Researcher: The target is a DUF4325 domain-containing protein from unclassified Methanosarcinaceae, and the binder is an antibody Fv.

Target sequence: MSSIEKINLANEISPVLFIRESAMELFEKIELNSAKEIVVDFQEINFMSRAFAHEYVVQRRKCSKKISEIHLSKDMEKMIEIVSK

Starting antibody: VH: EVQLVESGGGLVQPGGSLRLSCVASGLILSILDMSWVRQAPGKGLEWVSAISGFLGITYYSDSVKGRFTISRDSSMNTLYLQMDSLRVEDTAVYFCARTLGLRNSSHKFHPQLIIYWGQGTLVTVSS VL: QSVVTQPPSVSAAPGQKVTISCSGGSFNFGPNKVSWYQQLPGTAPKLLIYDNKNRPSGIPDRFSGSKSGTSATLDITGLQTGDEADYYCGTADTSRSALVFGGGTKLTVL

A model of the two together, with the target as the first chain:
């Protein structure tokens, strides 16, 4: 009956977030999840490509669930801001 | 929501050919990893083939390699399985499947999980 | 025989619990995640458990999965007659770029 679930992105995908297909697949799994809110934990992410970040934002915008992020580095925050425009 | 509808099954003699089709709705097949999985009557599930998303790289089980060809048509949002040199052992229900998987550093796709299944189409190979 | 093995059948009475095993043997699951599929008689399989233990929306919590070492399990509690089905585990075989299913387990509810 949990309405909130945390996903550790390094374990879910890899410490290196390189290809946009990984972001697409992440959100397909998020949509399958029974929780209503998902906390995406960026702890231990060493690299995030622009392609991944852009697809992440596209998919998050479409997602039916409430999505929040924790442990974003400053570089990752800037990347997400850049690709959101 | 997501629907996968297979067609093209039927009765064929050994050595013959069939082409299976899978029409998708709710998914864009040209960018997604997809598989075919089969089940012989009274038997378990056997993965047959996959095609990777953007790159379109194809993968086959040893049992069908050289005889089956997976492909897709983005304009029709359709996945195909061309089956040539059919054998009695290929008799099965064939399922279209939305597949998720792993990629290593060489961009190799490794199918791991099926999240959506079609209803299947029966192929019978018999003389 | 399949690299991944399951008992060919299990049975229990309504309301009871069953456990279905999925063993890799020398095929170590390693970091690869295990999925479970339910196939009701005469129907296509459907996803029951993904990523070892996660339930998709619509799957009741009396279905649960776990993974330990070279083994995975599916637990079904509160058995109902509608649970009579074949159950398959699945995982990646990275050495062959293939998906591998267990041989399947037929559940009979007596």
């Amino acid at each position: 009956m949990s309405s909130i679930e945390k996903i550790n992105l390094a374990n879910e995908i890899s410490p290196v977030l390189f290809i946009r297909e990984s972001a697409m697949e992440l959100f397909e799994k998020i949509e399958l999840n029974s929780a209503k809110e998902i906390v995406v934990d960026f702890q231990e992410i060493n690299f995030m490509s622009r392609a991944f970040a852009h697809e992440y934002v596209v998919q998050r915008r479409k997602c039916s669930k409430k999505i929040s992020e924790i442990h974003l580095s400053k570089d990752m925050e800037k990347m997400i801001e850049i690709v959101s425009k | 929501e997501v629907q996968l509808v297979e067609s093209g099954g039927g009765l064929v003699q050994p050595g013959g050919s069939l082409r299976l089709s899978c029409v998708a709705s709710g998914l864009i097949l040209s960018i997604l990893d997809m598989s075919w999985v089969r089940q012989a009557p009274g038997k378990g599930l056997e993965w047959v083939s996959a095609i990777s998303g953007f790159l379109g790289i194809t993968y086959y089980s040893d049992s069908v390699k050289g005889r089956f060809t997976i492909s897709r048509d983005s304009s029709m949002n359709t996945l195909y399985l061309q089956m040539d040199s059919l054998r009695v052992e290929d008799t099965a229900v064939y399922f279209c499947a939305r597949t998720l998987g792993l990629r290593n550093s060489s961009h190799k796709f490794h199918p791991q999980l099926i999240i959506y299944w079609g209803q299947g189409t029966l192929v019978t190979v018999s003389s | 025989q399949s690299v991944v093995t399951q008992p060919p059948s299990v049975s229990a009475a309504p309301g009871q619990k069953v456990t279905i095993s999925c063993s890799g043997g020398s095929f170590n699951f390693g970091p690869n995640k295990v999925s479970w599929y339910q196939q009701l008689p005469g129907t296509a399989p459907k996803l029951l458990i993904y990523d070892n233990k996660n339930r998709p929306s619509g799957i009741p919590d009396r279905f649960s999965g776990s993974k330990s070492g070279t083994s995975a399990t599916l637990d079904i509690t509160g058995l109902q007659t509608g649970d009579e089905a074949d159950y398959y585990c699945g995982t990646a075989d990275t050495s062959r770029s293939a998906l591998v299913f267990g041989g399947g387990t037929k559940l009979t509810v007596l």

Where does the antibody sit?

Modeller: On a mostly helical, acidic surface. Numbering sequentially along each chain, heavy-chain R98 and R103 form salt bridges with target E28 and E25, and light-chain D51 with target K29. Heavy-chain I115 and light-chain Y50 rest against target L32. These structures and all the binding effects are computed, not measured, however plausible they look.

Researcher: How would heavy-chain Y116A + light-chain P56Y change engagement with the target?

Modeller: It is predicted to weaken greatly. Both original residues only graze target L32, and the variant has no reliable placement, so the contacts leave the loss unexplained. The starting design remains our template, the best so far.

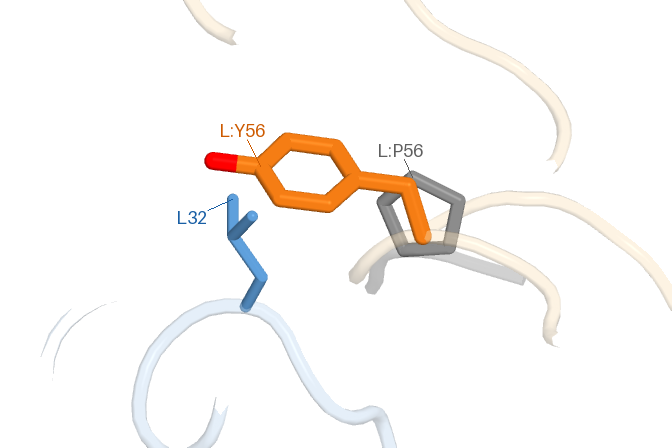
Light-chain P56Y near target L32, overlaid on the template's pose, with the old side chain gray, the new orange and the target blue. The close-ups each come from a single predicted structure, whose polar contacts are dashed; the discussion ignores those that don't recur across predictions.

Researcher: Which direction does binding move with heavy-chain L27K + G101L?

Modeller: Sharply downward in the prediction. The originals lightly touch target E28 and E25, respectively, and no dependable pose emerges afterward. Leucine may crowd a loop where glycine fits, but its effect is not isolated.

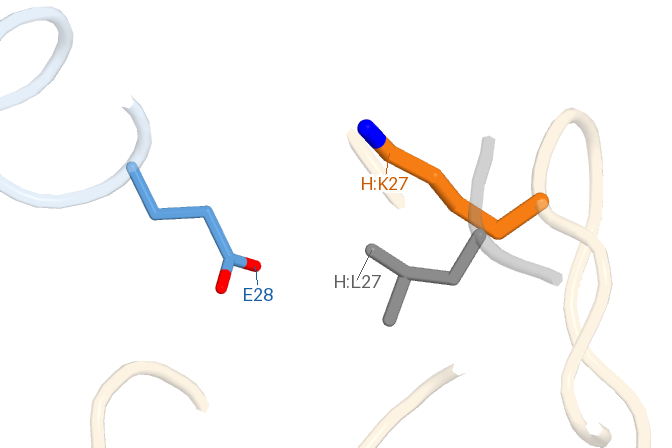
Heavy-chain L27K near target E28, overlaid on the template's pose.

Researcher: Which way does heavy-chain P111N + light-chain N54K push binding?

Modeller: Upward, as modelled, and this becomes the template. Light-chain N54 only brushes target E5, whereas the longer, positive lysine lies against it and forms a salt bridge. Heavy-chain N111 gains faint contacts with target N11, E12 and K29. The new bridge plausibly helps, though the antibody also shifts, losing the bridges from heavy-chain R103 to target E25 and light-chain K33 to target E12.

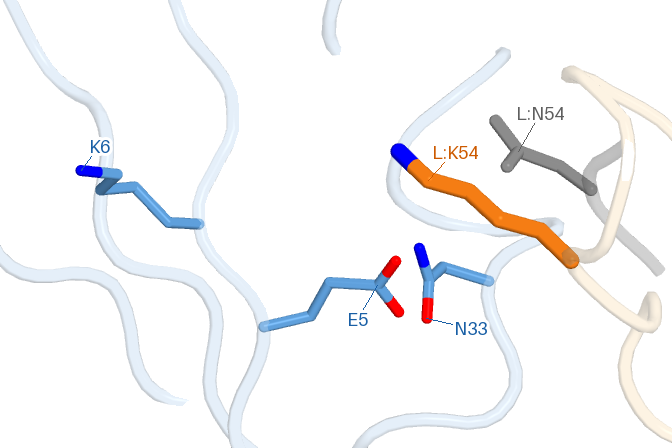
Light-chain N54K with target E5, K6 and N33.

Researcher: Is heavy-chain Y116N + light-chain Y50R worth synthesizing for tighter binding?

Modeller: No, it is expected to bind far worse. Light-chain Y50 packs against target K29 and hydrogen-bonds to target N33, while heavy-chain Y116 skims target E28. Neither replacement holds a contact, and the antibody sits differently. Arginine may be unwelcome beside the target's lysine.

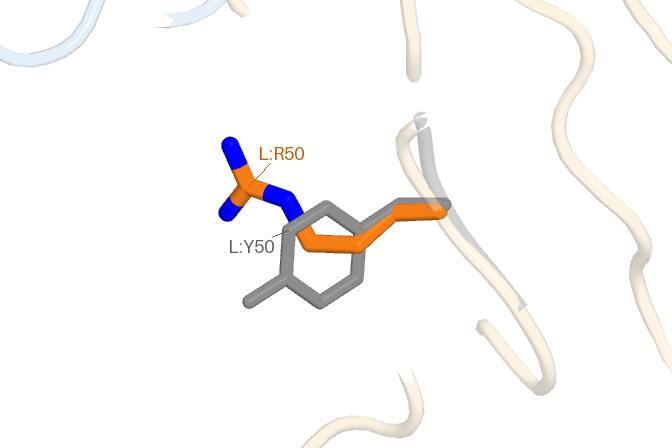
Light-chain Y50R, with the template overlaid on the new pose.

Researcher: Would you expect heavy-chain L32Y + R98D + L113Y to help?

Modeller: No, I expect it to hinder engagement severely. Heavy-chain R98 bridges target E25 and E28, while both leucines make marginal contacts. The variant finds no convincing pose. Aspartate facing two glutamates is a likely problem, though the added rings could also interfere.

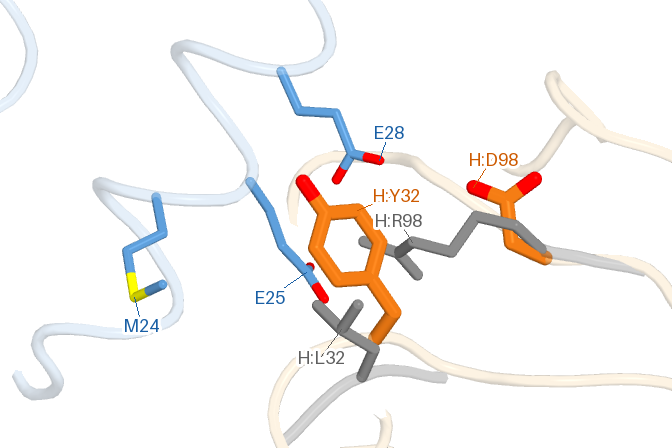
Heavy-chain L32Y + R98D with target M24, E25 and E28, overlaid on the template's pose.

Researcher: How would heavy-chain F54L + light-chain Y50A change engagement?

Modeller: Predicted engagement is much weaker. The mutations remove the rings lying against target I19 and K29, along with the hydroxyl available to target N33. Lost packing may matter, but the variant's placement is too uncertain to say.

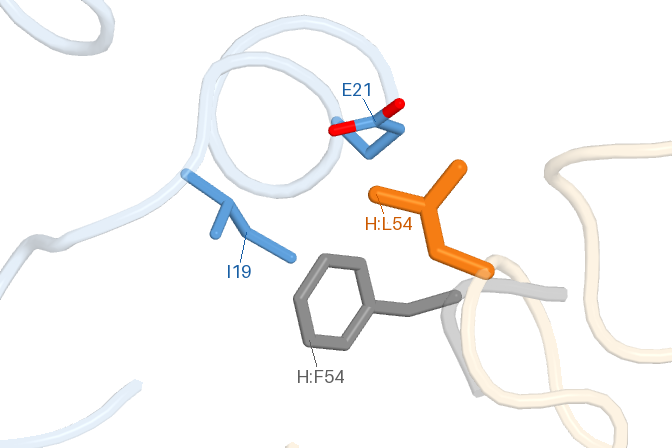
Heavy-chain F54L with target I19 and E21, overlaid on the template's pose.

Researcher: Where does binding move with heavy-chain D33R + I115T?

Modeller: It stays about flat in the prediction, so the template stands. Arginine removes a negative charge near target E25 and makes a backbone hydrogen bond with target E21. Threonine trades packing against target E28 and L32 for a hydrogen bond to that glutamate. The pose shifts, and gains and losses may cancel.

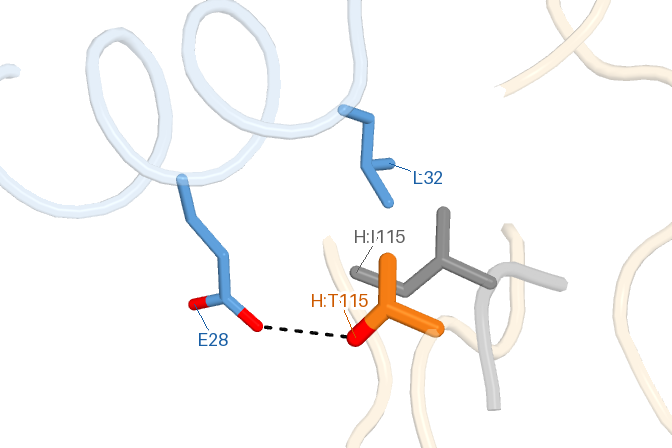
Heavy-chain I115T with target E28 and L32.

Researcher: In which direction does heavy-chain K108N + light-chain D51Q push binding?

Modeller: Steeply downward, as computed. Heavy-chain N108 still contacts target N11, E12 and I13, as the lysine does. Light-chain Q51 hydrogen-bonds to target E12 but gives up the salt bridge to target K29. That bridge may be worth more than relief from the neighbouring like charge.

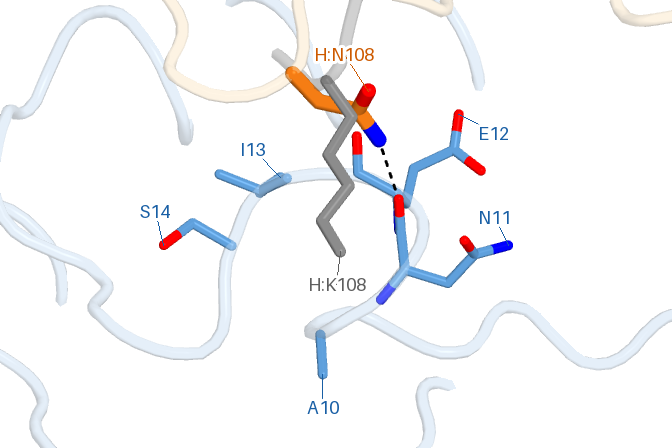
Heavy-chain K108N with target N11, E12 and I13.

Researcher: Is heavy-chain F54T + light-chain D51Y worth making?

Modeller: No, predicted binding is far poorer. Heavy-chain T54 loses the packing against target I19. Light-chain Y51 cannot form the salt bridge to target K29 and instead hydrogen-bonds to target E28 in a different pose. This again suggests the aspartate helps position the antibody.

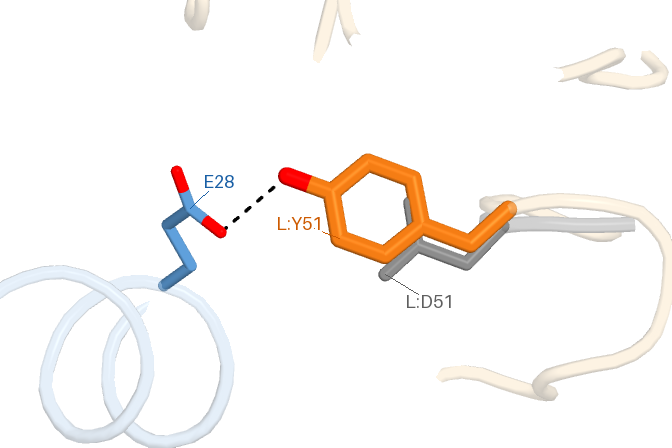
Light-chain D51Y with target E28, the template overlaid on the new pose.

Researcher: Would heavy-chain I31A + L113P + light-chain S57L help engagement?

Modeller: No, it is predicted to hinder it. In a shifted pose, heavy-chain A31 keeps target E21 but loses target M24, and heavy-chain P113 loses a faint touch on target K29. Light-chain L57 retains the backbone bond to target L32, but exchanges a hydrogen bond to target N33's backbone for packing against target S34. That exchange, or proline constraining the loop, could be responsible.

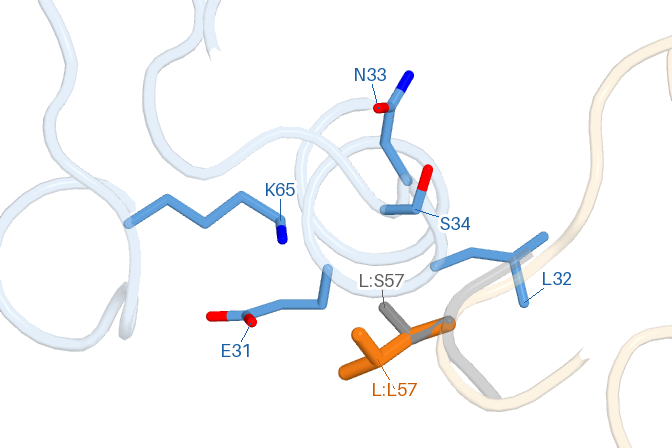
Light-chain S57L with target L32, N33 and S34.

Researcher: What would heavy-chain H110S + I115M + light-chain Y50H do to engagement?

Modeller: Weaken it greatly, according to the prediction, with no trustworthy pose. Heavy-chain H110 has no stable contact to lose, but heavy-chain I115 and light-chain Y50 together cover target E28, K29, L32 and N33. Reshaping both may spoil that fit.

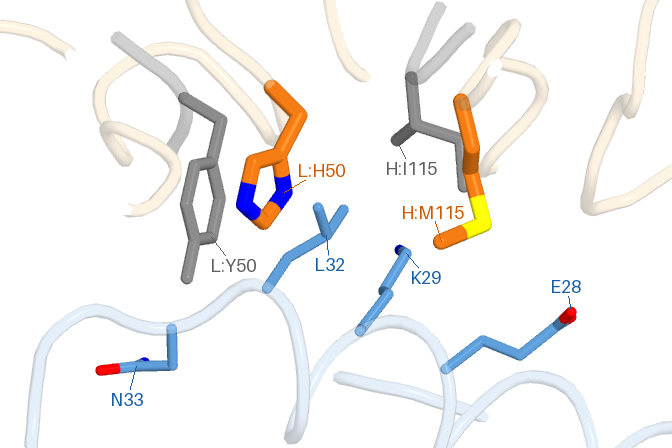
Heavy-chain I115M + light-chain Y50H with target E28, K29, L32 and N33.

Researcher: Which direction does binding move with heavy-chain I31A + D33A?

Modeller: Upward in the prediction, giving a new template. Heavy-chain A31 keeps the packing against target M24, though not target E21, and heavy-chain A33 removes the negative charge beside target E25. Heavy-chain G53 and F54 gain backbone hydrogen bonds to target E21. Less repulsion and bulk may let these loops settle, though neither mutation is tested alone.

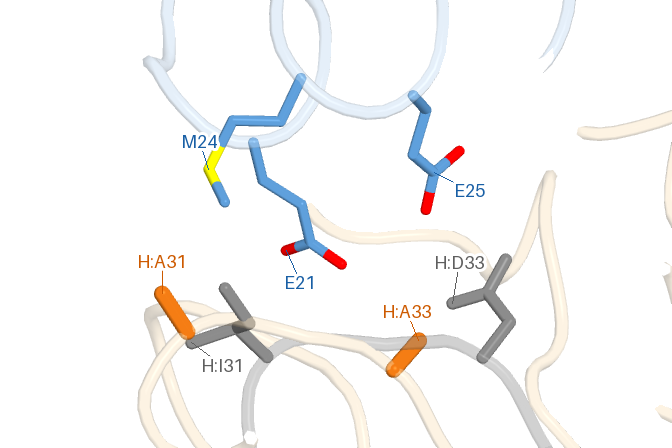
Heavy-chain I31A + D33A with target E21, M24 and E25.

Researcher: Which way does heavy-chain F54A + S105D + L113M push binding?

Modeller: Upward, as modelled, and all three enter the template. Heavy-chain A54 loses the backbone bond to target E21, heavy-chain position 105 still lacks a steady contact, and heavy-chain M113 newly grazes target K29 and L32. Heavy-chain R103 gains packing against target S22, but these contacts do not clearly explain the improvement.

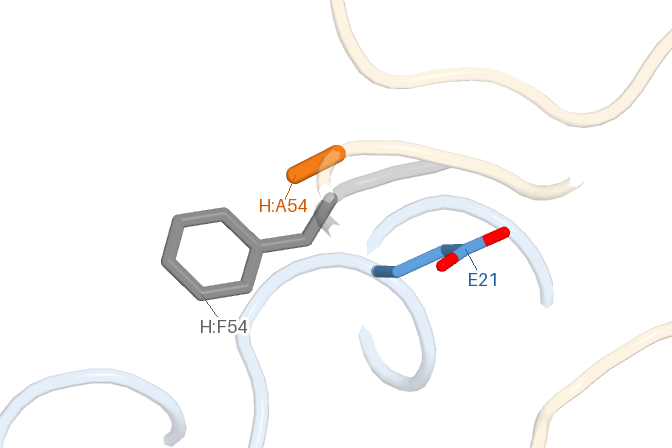
Heavy-chain F54A with target E21.

Researcher: Is heavy-chain T99Y + light-chain P56Y worth synthesizing?

Modeller: No, it is expected to bind much worse. Light-chain Y56 packs against target L32, which proline only brushes, but heavy-chain Y99 loses a light touch on target E25. Heavy-chain L32, G101 and R103 lose interactions with target M24, E25 and S22, respectively. Despite new contacts elsewhere, the added bulk may unsettle the loops.

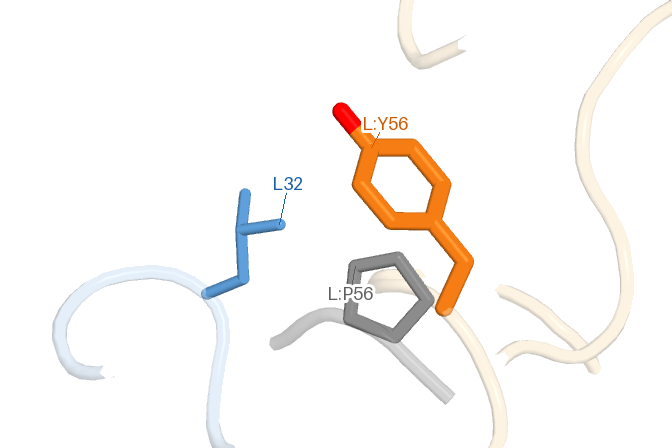
Light-chain P56Y with target L32.

Researcher: Would you expect heavy-chain G101S + R103S to help?

Modeller: No, predicted engagement seems about the same, so the template stays. Heavy-chain S103 gives up arginine's salt bridge to target E25 and hydrogen bond to target S22. However, heavy-chain S101 adds a hydrogen bond to target E25 while keeping the backbone one, and heavy-chain R98 gains a bridge there, which may compensate.

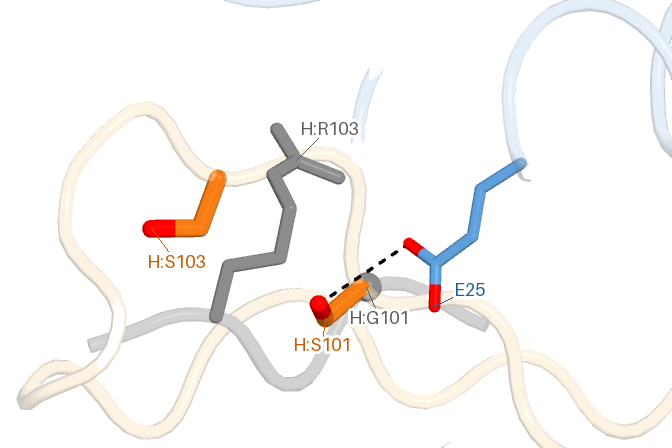
Heavy-chain G101S + R103S with target E25, the template overlaid on the new pose.

Researcher: How would heavy-chain G53A + N111P change engagement?

Modeller: It weakens in the prediction. Alanine packs more fully against target E21, while proline loses a faint contact with target E12. Heavy-chain R103 loses its bridge to target E25, but other bridges appear, so the cause is unclear.

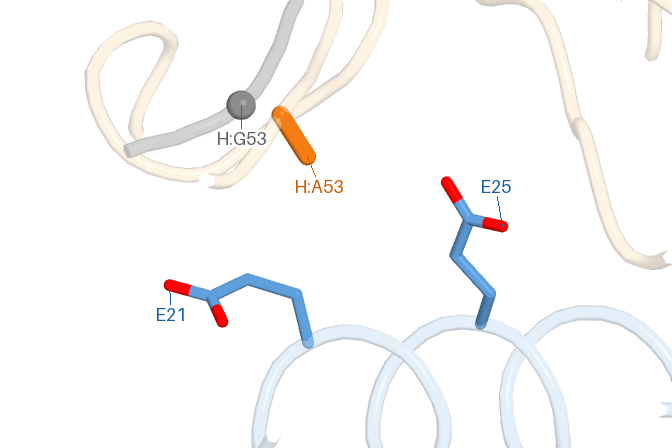
Heavy-chain G53A with target E21 and E25.

Researcher: Where does binding move with heavy-chain A54D + light-chain P56A?

Modeller: Essentially nowhere, as computed, and neither is kept. Heavy-chain D54 turns a slight touch on target E21 into a backbone hydrogen bond, perhaps offset by their like charges. Light-chain A56 grazes target L32 just as proline does.

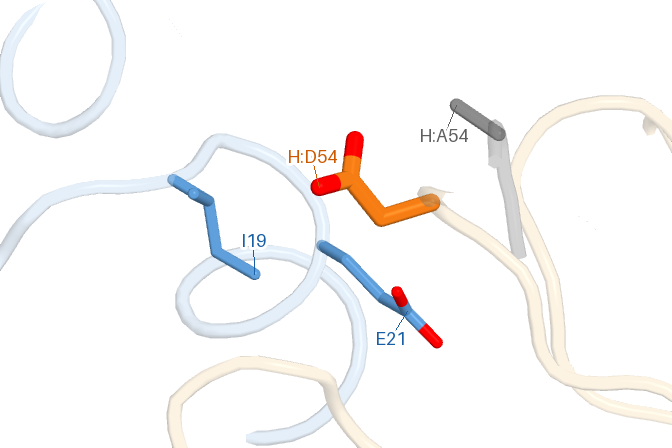
Heavy-chain A54D with target I19 and E21.

Researcher: In which direction does heavy-chain N111Y + I115V push binding?

Modeller: Downward, as modelled. Tyrosine loses asparagine's light contact with target E12. Valine still meets target L32 but no longer packs against target E28, so isoleucine's extra reach may matter.

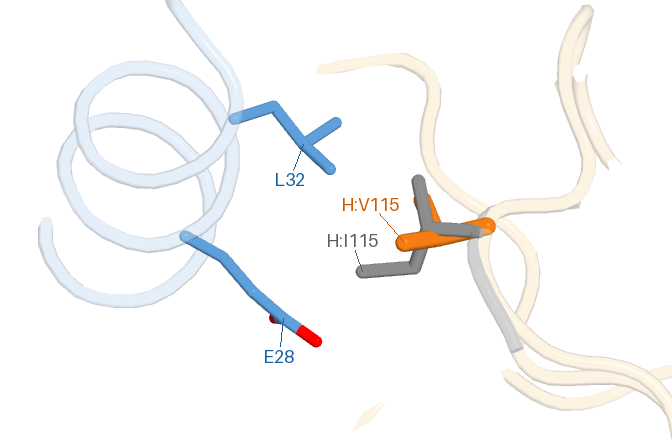
Heavy-chain I115V with target E28 and L32.

Researcher: Which design is best overall?

Modeller: The one carrying heavy-chain I31A + D33A + F54A + S105D + P111N + L113M + light-chain N54K. It is predicted to bind far better than the start, with a confidently modelled interface.

Its sequence: VH: EVQLVESGGGLVQPGGSLRLSCVASGLILSALAMSWVRQAPGKGLEWVSAISGALGITYYSDSVKGRFTISRDSSMNTLYLQMDSLRVEDTAVYFCARTLGLRNDSHKFHNQMIIYWGQGTLVTVSS VL: QSVVTQPPSVSAAPGQKVTISCSGGSFNFGPNKVSWYQQLPGTAPKLLIYDNKKRPSGIPDRFSGSKSGTSATLDITGLQTGDEADYYCGTADTSRSALVFGGGTKLTVL

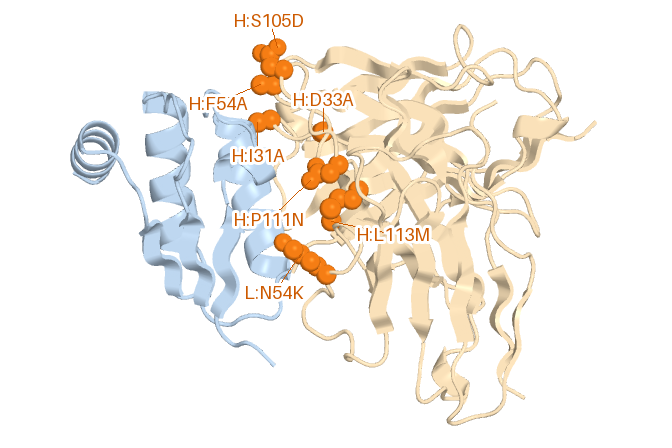
The final complex, with the target pale blue, the antibody pale orange and side chains that differ from the start as orange spheres.

Researcher: What does this target want from a binder?

Modeller: The predictions favor complementary charges: heavy-chain R98 against target E28, light-chain K54 against target E5, and light-chain D51 against target K29. Target E25 takes a positive or hydrogen-bonding partner, though that need not be heavy-chain R103.

They also favor fitted hydrophobic packing along the helix. Heavy-chain A31 and L32 meet target M24, heavy-chain L100 spans target E25 and K29, and heavy-chain I115 and the aromatic light-chain Y50 flank target L32, whose backbone bonds to light-chain S57. Small alanines suit heavy-chain positions 33 and 54.

Because the mutations come in groups, each lesson is an inference. With that caution, the predictions argue against replacing light-chain Y50 or D51, placing acidic side chains beside target E25 and E28, and adding large side chains at heavy-chain T99 and G101 or light-chain P56.